User: Which surface of this DUF2889 domain-containing protein, from a Candidatus Lokiarchaeota archaeon, does my 63-residue minibinder cover?

Target: MSEDTLSFNRNKFVGIEKKDEETYLVYGTIEDNLYAHEIQFEFDLNEMKITTIKGHMRRFTTPLCPPAANFLQNAVGLKLGPGYTSKVKREIARPGCRHFGNLLNECLDSIIPSILVSKWREMKEDNPEITRKEFLNEISIDYPIFKQYCVLLSDESPLRE

Starting binder: DDDEEFETPFARRMRRLFAAQLVRFAAAVLEADGGRSKRSRSIASSLLERASLTLQPSHSFFE

Here is the predicted structure of the unmutated complex.
């Protein structure tokens, strides 16, 4: 067996920074032995929606032109709510590029955890004695959308009855 | 061009962070067996090459 046998692996990487009190900057890349695609977008925390987005193919196997990345514009205005994963699949992945669709969903899936990390840090700094239960209860009130993602975010979860 | 239209300080910072992560993956692969396996060295070399490519302008895989 050749010592140059290539092992395939694929990475998805998401980086998020806070631009200001109402906006996240989100970067994502899906990268493997064949492809390297990246997106960056702005996410409005008040309406929980994408406001601008760009896509870029850094490595590709054919001279696929920008039109496949242009379907990312269908994501402008997309809200982080019920069914967003299916909407991305329908409007970005299927008509354009499944790699961009998969990547966008990975980025959107990372937004709520990023908010939790930020809020936990803030609330722990303000109240070092705050418990996990107290934190989760308060965050559920401030961000009702979290109840749709994790039953443990509220003692009043719909899954209890 | 497309490279320049995408570039922002934020994107460049994040891309460099990702490239650094690929280098750490390569190091972890080599550390697991001290670089003794040809397979481990091949995987690490591929990851290091891709880290370098991540920082270069867009290009075709066949280039």
């Amino acid at each position: 067996m050749s010592e140059d046998t290539l092992s395939f692996n694929r990475n998805k990487f998401v980086g998020i920074e806070k631009k200001d009190e109402e906006t996240y900057l989100v970067y994502g890349t899906i990268e493997d032995n064949l492809y390297a695609h990246e997106i960056q977008f702005e996410f409005d925390l008040n309406e929980m929606k994408i406001t601008t987005i760009k896509g870029h193919m850094r490595r590709f196997t054919t001279p696929l032109c920008p039109p496949a990345a242009n379907f990312l514009q269908n994501a402008v205005g997309l809200k982080l709510g019920p069914g967003y994963t299916s909407k991305v699949k329908r409007e970005i992945a299927r008509p354009g590029c499944r790699h961009f669709g998969n990547l966008l969903n990975e980025c959107l899936d990372s937004i709520i955890p990023s908010i939790l990390v930020s809020k936990w840090r803030e609330m722990k700094e303000d109240n070092p004695e705050i418990t996990r239960k107290e934190f989760l209860n308060e965050i559920s009130i401030d961000y009702p959308i979290f109840k749709q993602y994790c039953v443990l975010l509220s003692d009043e979860s719909p899954l209890r009855e | 061009d497309d490279d320049e239209e995408f570039e922002t300080p934020f994107a460049r910072r994040m891309r460099r962070l990702f490239a650094a992560q690929l280098v750490r993956f390569a190091a972890a692969v080599l550390e697991a067996d001290g670089g003794r396996s040809k397979r481990s060295r091949s995987i690490a070399s591929s990851l290091l090459e891709r880290a370098s490519l991540t920082l270069q302008p867009s290009h075709s895989f066949f280039e």

Model: It covers a face of strands and the neighbouring loops. Binder helix 1 lies by target Q40 and K54 to H56, helix 2 crosses F13, E17 and Y27, helix 3 runs past S7 and E31, and the tail follows target R58 to T61. All structures and outcomes here are computed predictions, not measurements.

User: Take each trial against the incumbent, the best design so far. Do Q21R and I43D bring about stronger binding?

Model: Yes, stronger binding is predicted, and both edits carry forward. On helix 2, R21 packs on target F13 as glutamine does. On helix 3, I43 only rests against target S7, whereas D43 also hydrogen bonds to its side chain and backbone. That polar match is the likelier cause, though the edits come together.

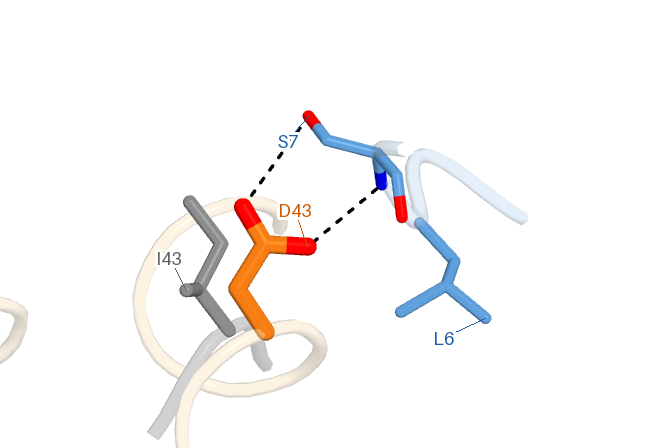
I43D beside target L6 and S7, with the old side chain gray, the new one orange and target residues blue. Dashes in these pictures mark polar contacts in a single prediction; the text counts only contacts that most of the models share.

User: Does the F6Y, L22F variant bind more tightly than the incumbent?

Model: No, less tightly in the prediction, so it is dropped. F6, on helix 1, nestles among target Y27, E38 to Q40 and K54 to H56. Tyrosine keeps the backbone hydrogen bond to Q40 but packs only on K54 and H56, so its hydroxyl may fit poorly. Position 22, on helix 2, touches target E31 either way.

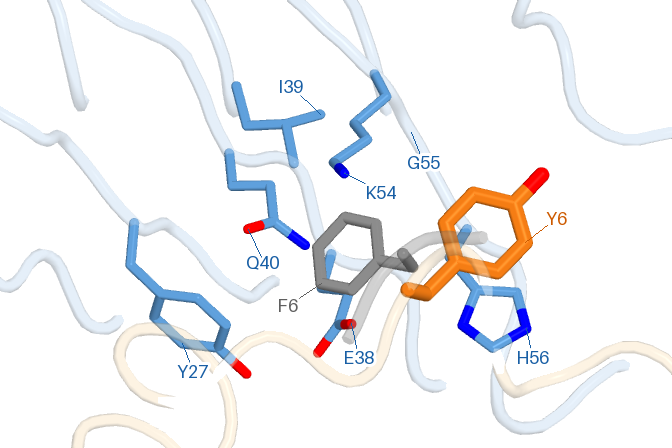
F6Y with target Y27, E38 to Q40 and K54 to H56.

User: Could D3I and R13K cost the binder some of its grip?

Model: No, the modelled grip stays about as before, and the incumbent stands. On helix 1, I3 still touches target H56 but loses the aspartate's hydrogen bond, which seems dispensable. On helix 2, lysine preserves arginine's salt bridge to target E17.

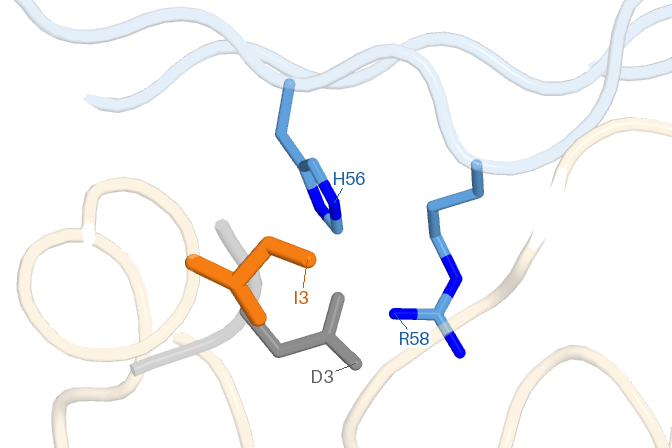
D3I near target H56 and R58.

User: True or false: F6W with F10R would favor binding.

Model: False; the pair is predicted to disfavor it heavily and is discarded. W6 retains the phenylalanine's contacts. F10, on helix 2, lies across target E17, L25, V26 and Y27; arginine gains a salt bridge to E17 but leaves V26 and Y27. Lost ring packing is a plausible cause, though tryptophan's bulk may contribute.

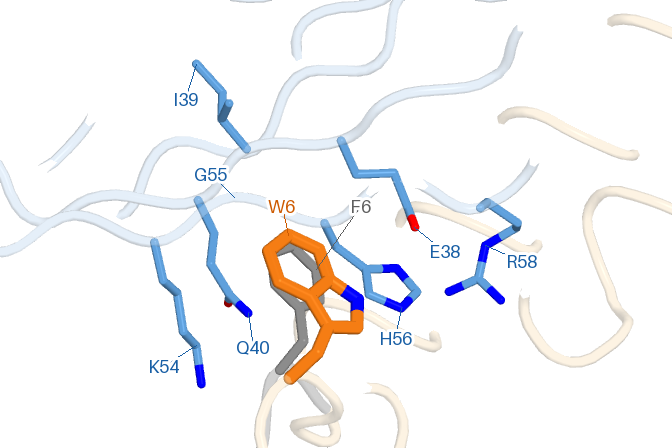
F6W with target E38 to Q40, K54 to H56 and R58.

User: Is the F6S, R15Y, S58Q variant a stronger binder?

Model: No, it is predicted to be far weaker and is rejected. No reliable pose emerges, so the new contacts are unknown. Serine removes the ring at position 6, tyrosine cannot make the salt bridge from helix 2's R15 to target E38, and tail residue S58 normally touches target R58. Blame cannot be divided.

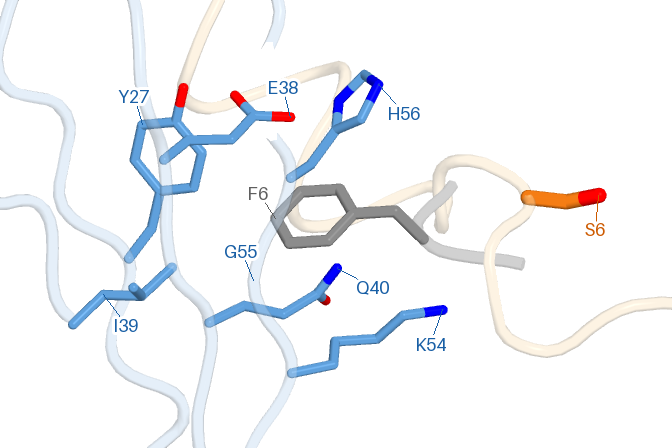
F6S with target Y27, E38 to Q40 and K54 to H56.

User: Where does the F10N, F18V, R50Y variant stand relative to the incumbent?

Model: Far behind in predicted binding, with an uncertain pose, so nothing is kept. Besides F10, it gives up helix 2's F18, which covers target N11, F13, T29 and E31. It also replaces helix 3's R50, which pairs with target E31 and hydrogen bonds to N9 and N33. Any of these losses could matter.

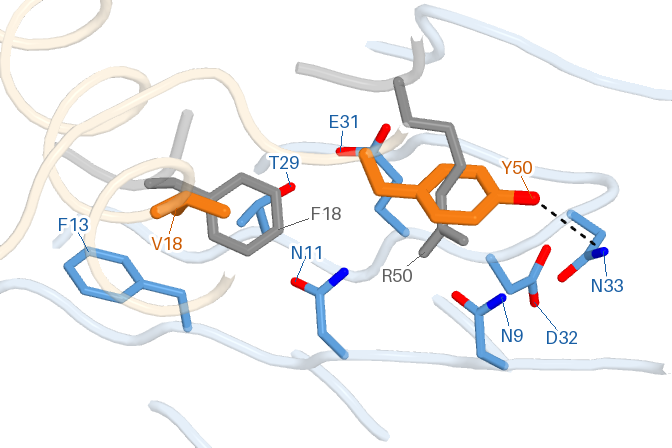
R50Y and F18V among target N9, N11, F13, T29 and E31 to N33.

User: Do R15V and F18K strengthen binding?

Model: No, predicted binding weakens sharply, and the incumbent stays. The model cannot place this variant with confidence. Valine cannot pair with target E38, and lysine puts a charge where a ring lies against target F13, so helix 2 probably loses support at both places.

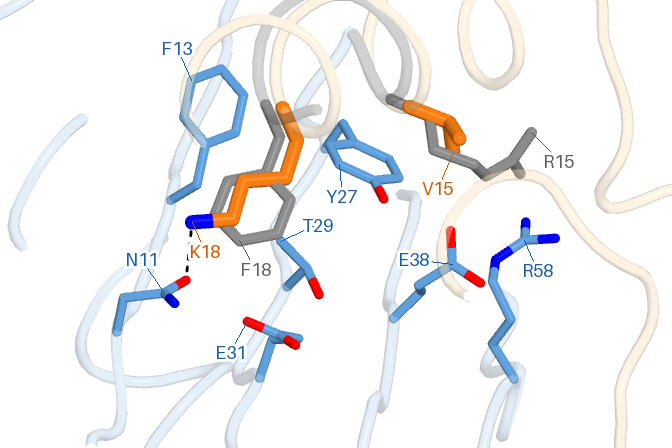
F18K and R15V near target F13, T29, E31, E38 and R58.

User: Does the S42I, L53D variant hold the target more tightly?

Model: No, about as tightly in the model, so neither helix 3 edit is adopted. I42 adds target D4 to the serine's contact with L6. D53 trades packing on target R59 for a salt bridge and gains a backbone hydrogen bond to R58. Lost contacts at binder R39, S60 and F61 may offset these gains.

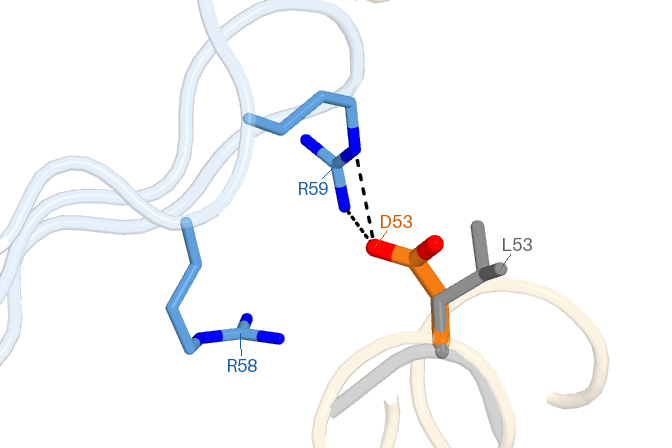
L53D beside target R58 and R59.

User: Could D2P and S60N loosen the grip?

Model: No, the predicted grip tightens, and both join the incumbent. Position 2 only grazes target H56 before and after, and tail position 60 packs on target F60 either way, so these contacts do not explain the gain. Proline might steady the start of helix 1, but that is conjecture.

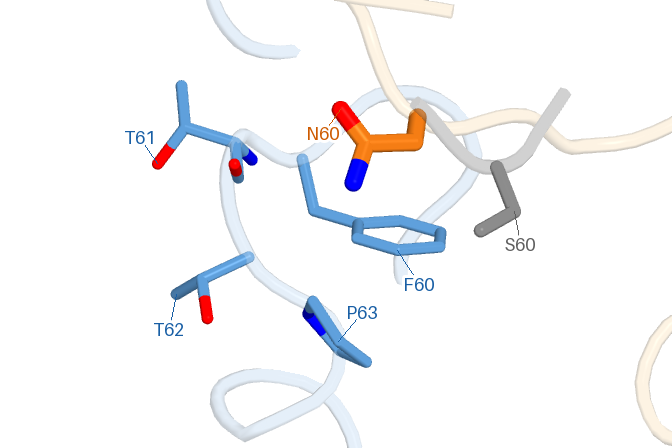
S60N alongside target F60 to P63.

User: True or false: F6M plus F10W would favor binding.

Model: False; computed binding suffers greatly, and both are dropped. Methionine loses the ring's packing on target Y27, I39 and G55, and the backbone bond to Q40. W10 keeps the old contacts, reaches Q40 and hydrogen bonds to E17. That suggests position 6 is the trouble, although tryptophan is not tested alone.

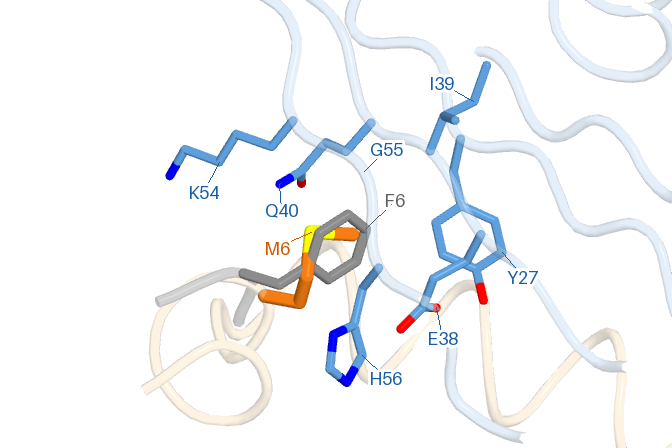
F6M with target Y27, E38 to Q40 and K54 to H56.

User: Is the F10M, K38Q, R50V variant stronger?

Model: No, it is expected to bind much more weakly and is set aside. M10 covers a similar patch, swapping target V26 for I16. On helix 3, Q38 loses the lysine's contact with target T5. V50 still packs on target E31 to N33 but forfeits the salt bridge and hydrogen bonds, suggesting that this polar patch needs more than covering.

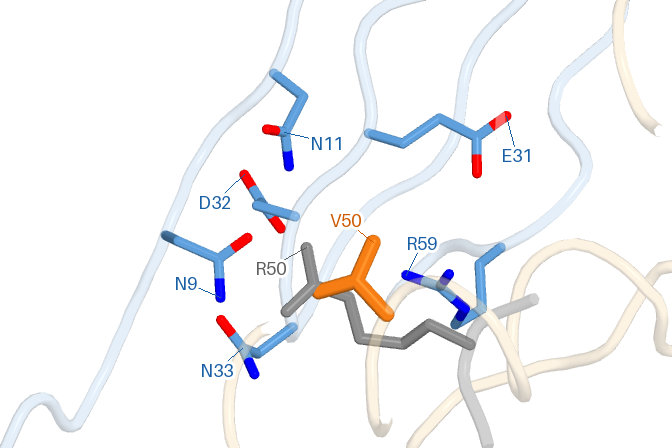
R50V among target N9, N11, E31 to N33 and R59.

User: Where does the N60D, F62M variant stand?

Model: About level with the incumbent in the prediction, so it is not taken up. In the tail, D60 still packs on target F60, and M62 on target T61. Neither the amide nor the ring seems essential for those contacts.

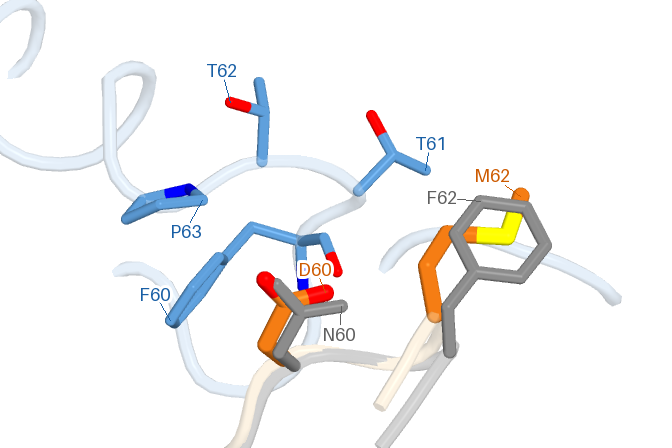
N60D and F62M alongside target F60 to P63.

User: Do R15H and F18S lead to stronger binding?

Model: No, modelled binding weakens greatly, and the incumbent remains. H15 hydrogen bonds to target R58 but loses the salt bridge to E38. S18 touches only target F13, leaving N11, T29 and E31. Serine is probably too small for that patch, though the lost charge pair may also count.

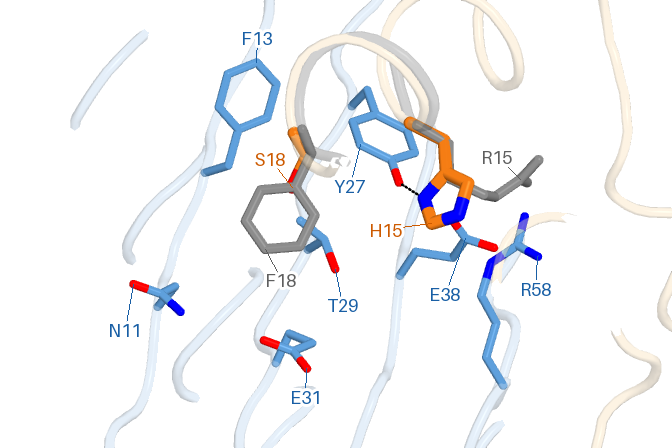
R15H and F18S near target N11, F13, T29, E31, E38 and R58.

User: Does the L53Q, T54E variant bind more tightly?

Model: No, about equally by prediction, and it goes no further. Late in helix 3, Q53 hydrogen bonds to target R59, which leucine now hardly reaches, and makes a backbone bond to R58. E54 keeps the threonine's backbone bond to R58 but brings negative charge near target E31. The effects may cancel.

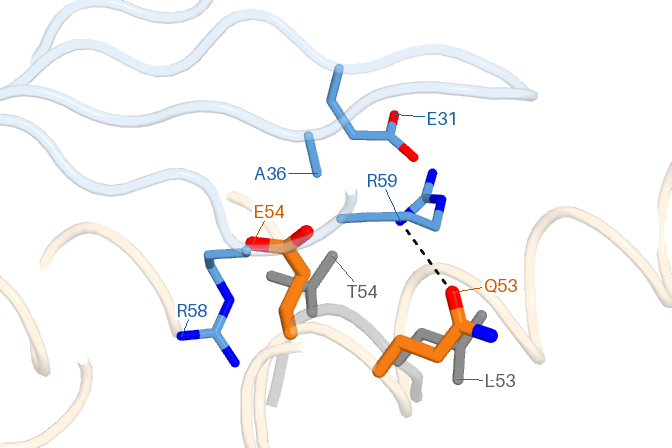
T54E and L53Q near target E31, A36, R58 and R59.

User: Could S46N, L53E and T54L cost some grip?

Model: No, the computed grip tightens, and all three helix 3 edits are kept. N46 packs on target L6, which serine only brushes. E53 forms a salt bridge with target R59, and L54 holds the backbone bond to R58 without placing charge near E31. D53 also bridges to R59 with no net gain, so the bridge alone cannot be credited.

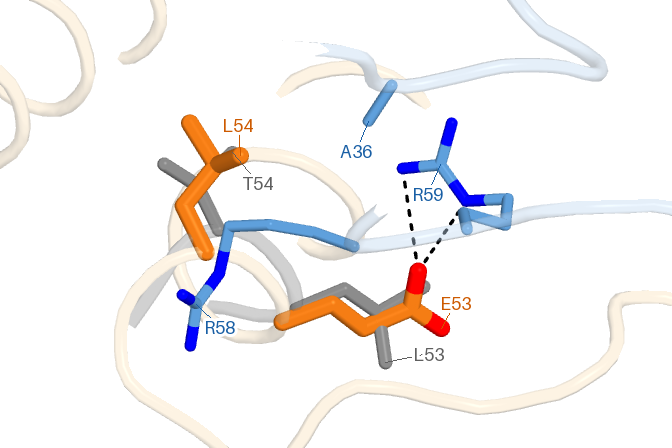
T54L and L53E near target A36, R58 and R59.

User: True or false: F18H, D43L and E63Q would favor binding.

Model: False; they are predicted to disfavor it strongly and are rejected. The smaller, more polar H18 keeps target F13 and T29 but loses N11 and E31. L43 cannot make the aspartate's hydrogen bonds to target S7. The last tail residue has no lasting contact either way, so the other two edits are likelier causes.

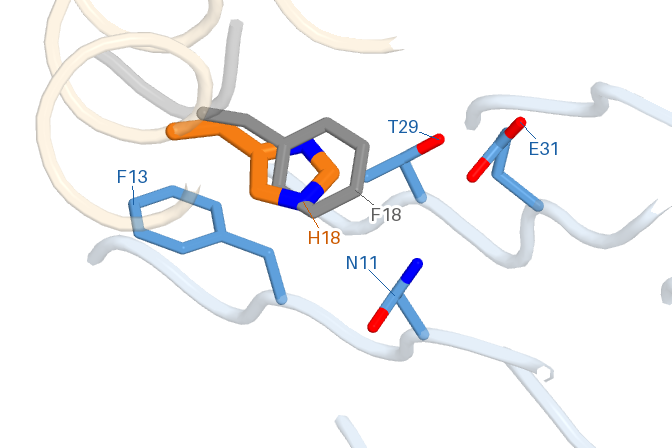
F18H against target N11, F13, T29 and E31.

User: Is the F61N, F62H variant a stronger binder?

Model: No, it is weaker in the model and is not kept. In the tail, N61 gains a hydrogen bond to target R58's backbone but loses packing on L34 and the backbone pairing with F60. H62 shifts from target T61 to F60. Since methionine seems tolerated at 62, the ring at 61 may matter more.

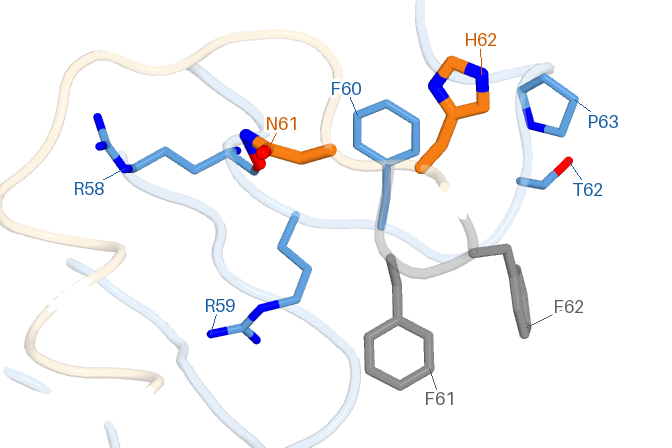
F61N and F62H near target R58 to F60, T62 and P63, with the old binder laid onto the new pose.

User: Where does the P2Y, N60L variant stand?

Model: Far behind the incumbent in predicted binding, so it is dropped. Unlike proline, Y2 packs on target H56 and hydrogen bonds to M57's backbone. L60 scarcely meets target F60, whereas asparagine rests on F60 and T61. A small polar residue may seat the tail better, but losing proline could also contribute.

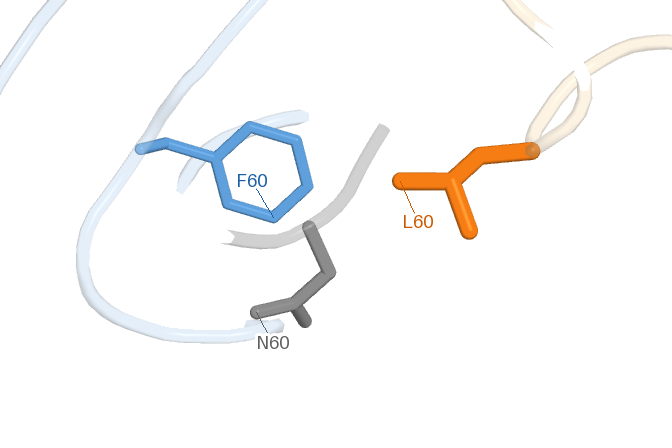
N60L by target F60, with the old binder laid onto the new pose.

User: Do R21Q, D43V and N60S bring about stronger binding?

Model: No, predicted binding weakens greatly, and the incumbent holds. Q21 leaves target F13, V43 loses the hydrogen bonds to S7, and S60 leaves F60 and T61. Two edits restore starting residues and valine resembles the starting isoleucine, so this fits the earlier gains without separating them.

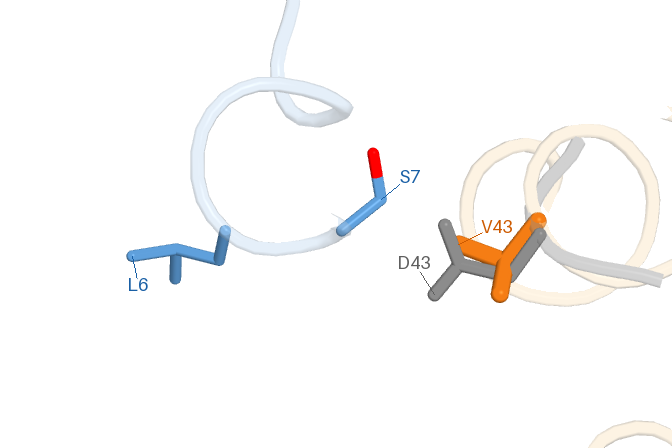
D43V beside target L6 and S7.

User: Which design is best overall, and what does this target want?

Model: The best carries D2P, Q21R, I43D, S46N, L53E, T54L and S60N. It is predicted to bind far better than the start, with a confidently modelled interface.

Final binder: DPDEEFETPFARRMRRLFAARLVRFAAAVLEADGGRSKRSRSDASNLLERASELLQPSHNFFE

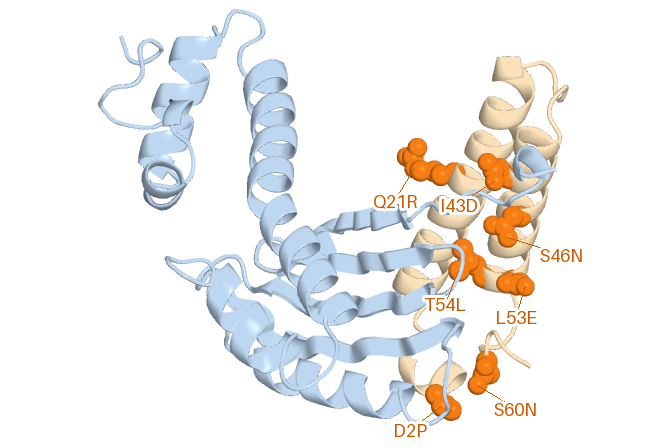
The whole final complex, with the target pale blue, the binder pale orange and side chains that differ from the start as orange spheres.

The predictions favor phenylalanine at binder positions 6, 10 and 18, covering the strand face around target Q40, Y27 and F13, and probably at 61, against target L34. Around those rings they favor matched polar groups: R15 for target E38, R50 for E31, N9 and N33, and D43 for S7. P2, R21, N46, E53 and L54 accompany gains, as does a small polar residue at 60. Positions 3, 13, 42 and 62 appear more forgiving.

The predictions argue against replacing the main rings, even with other aromatics, and against hydrophobic residues at 43 or 50. Every trial combines edits, so these preferences remain inferences.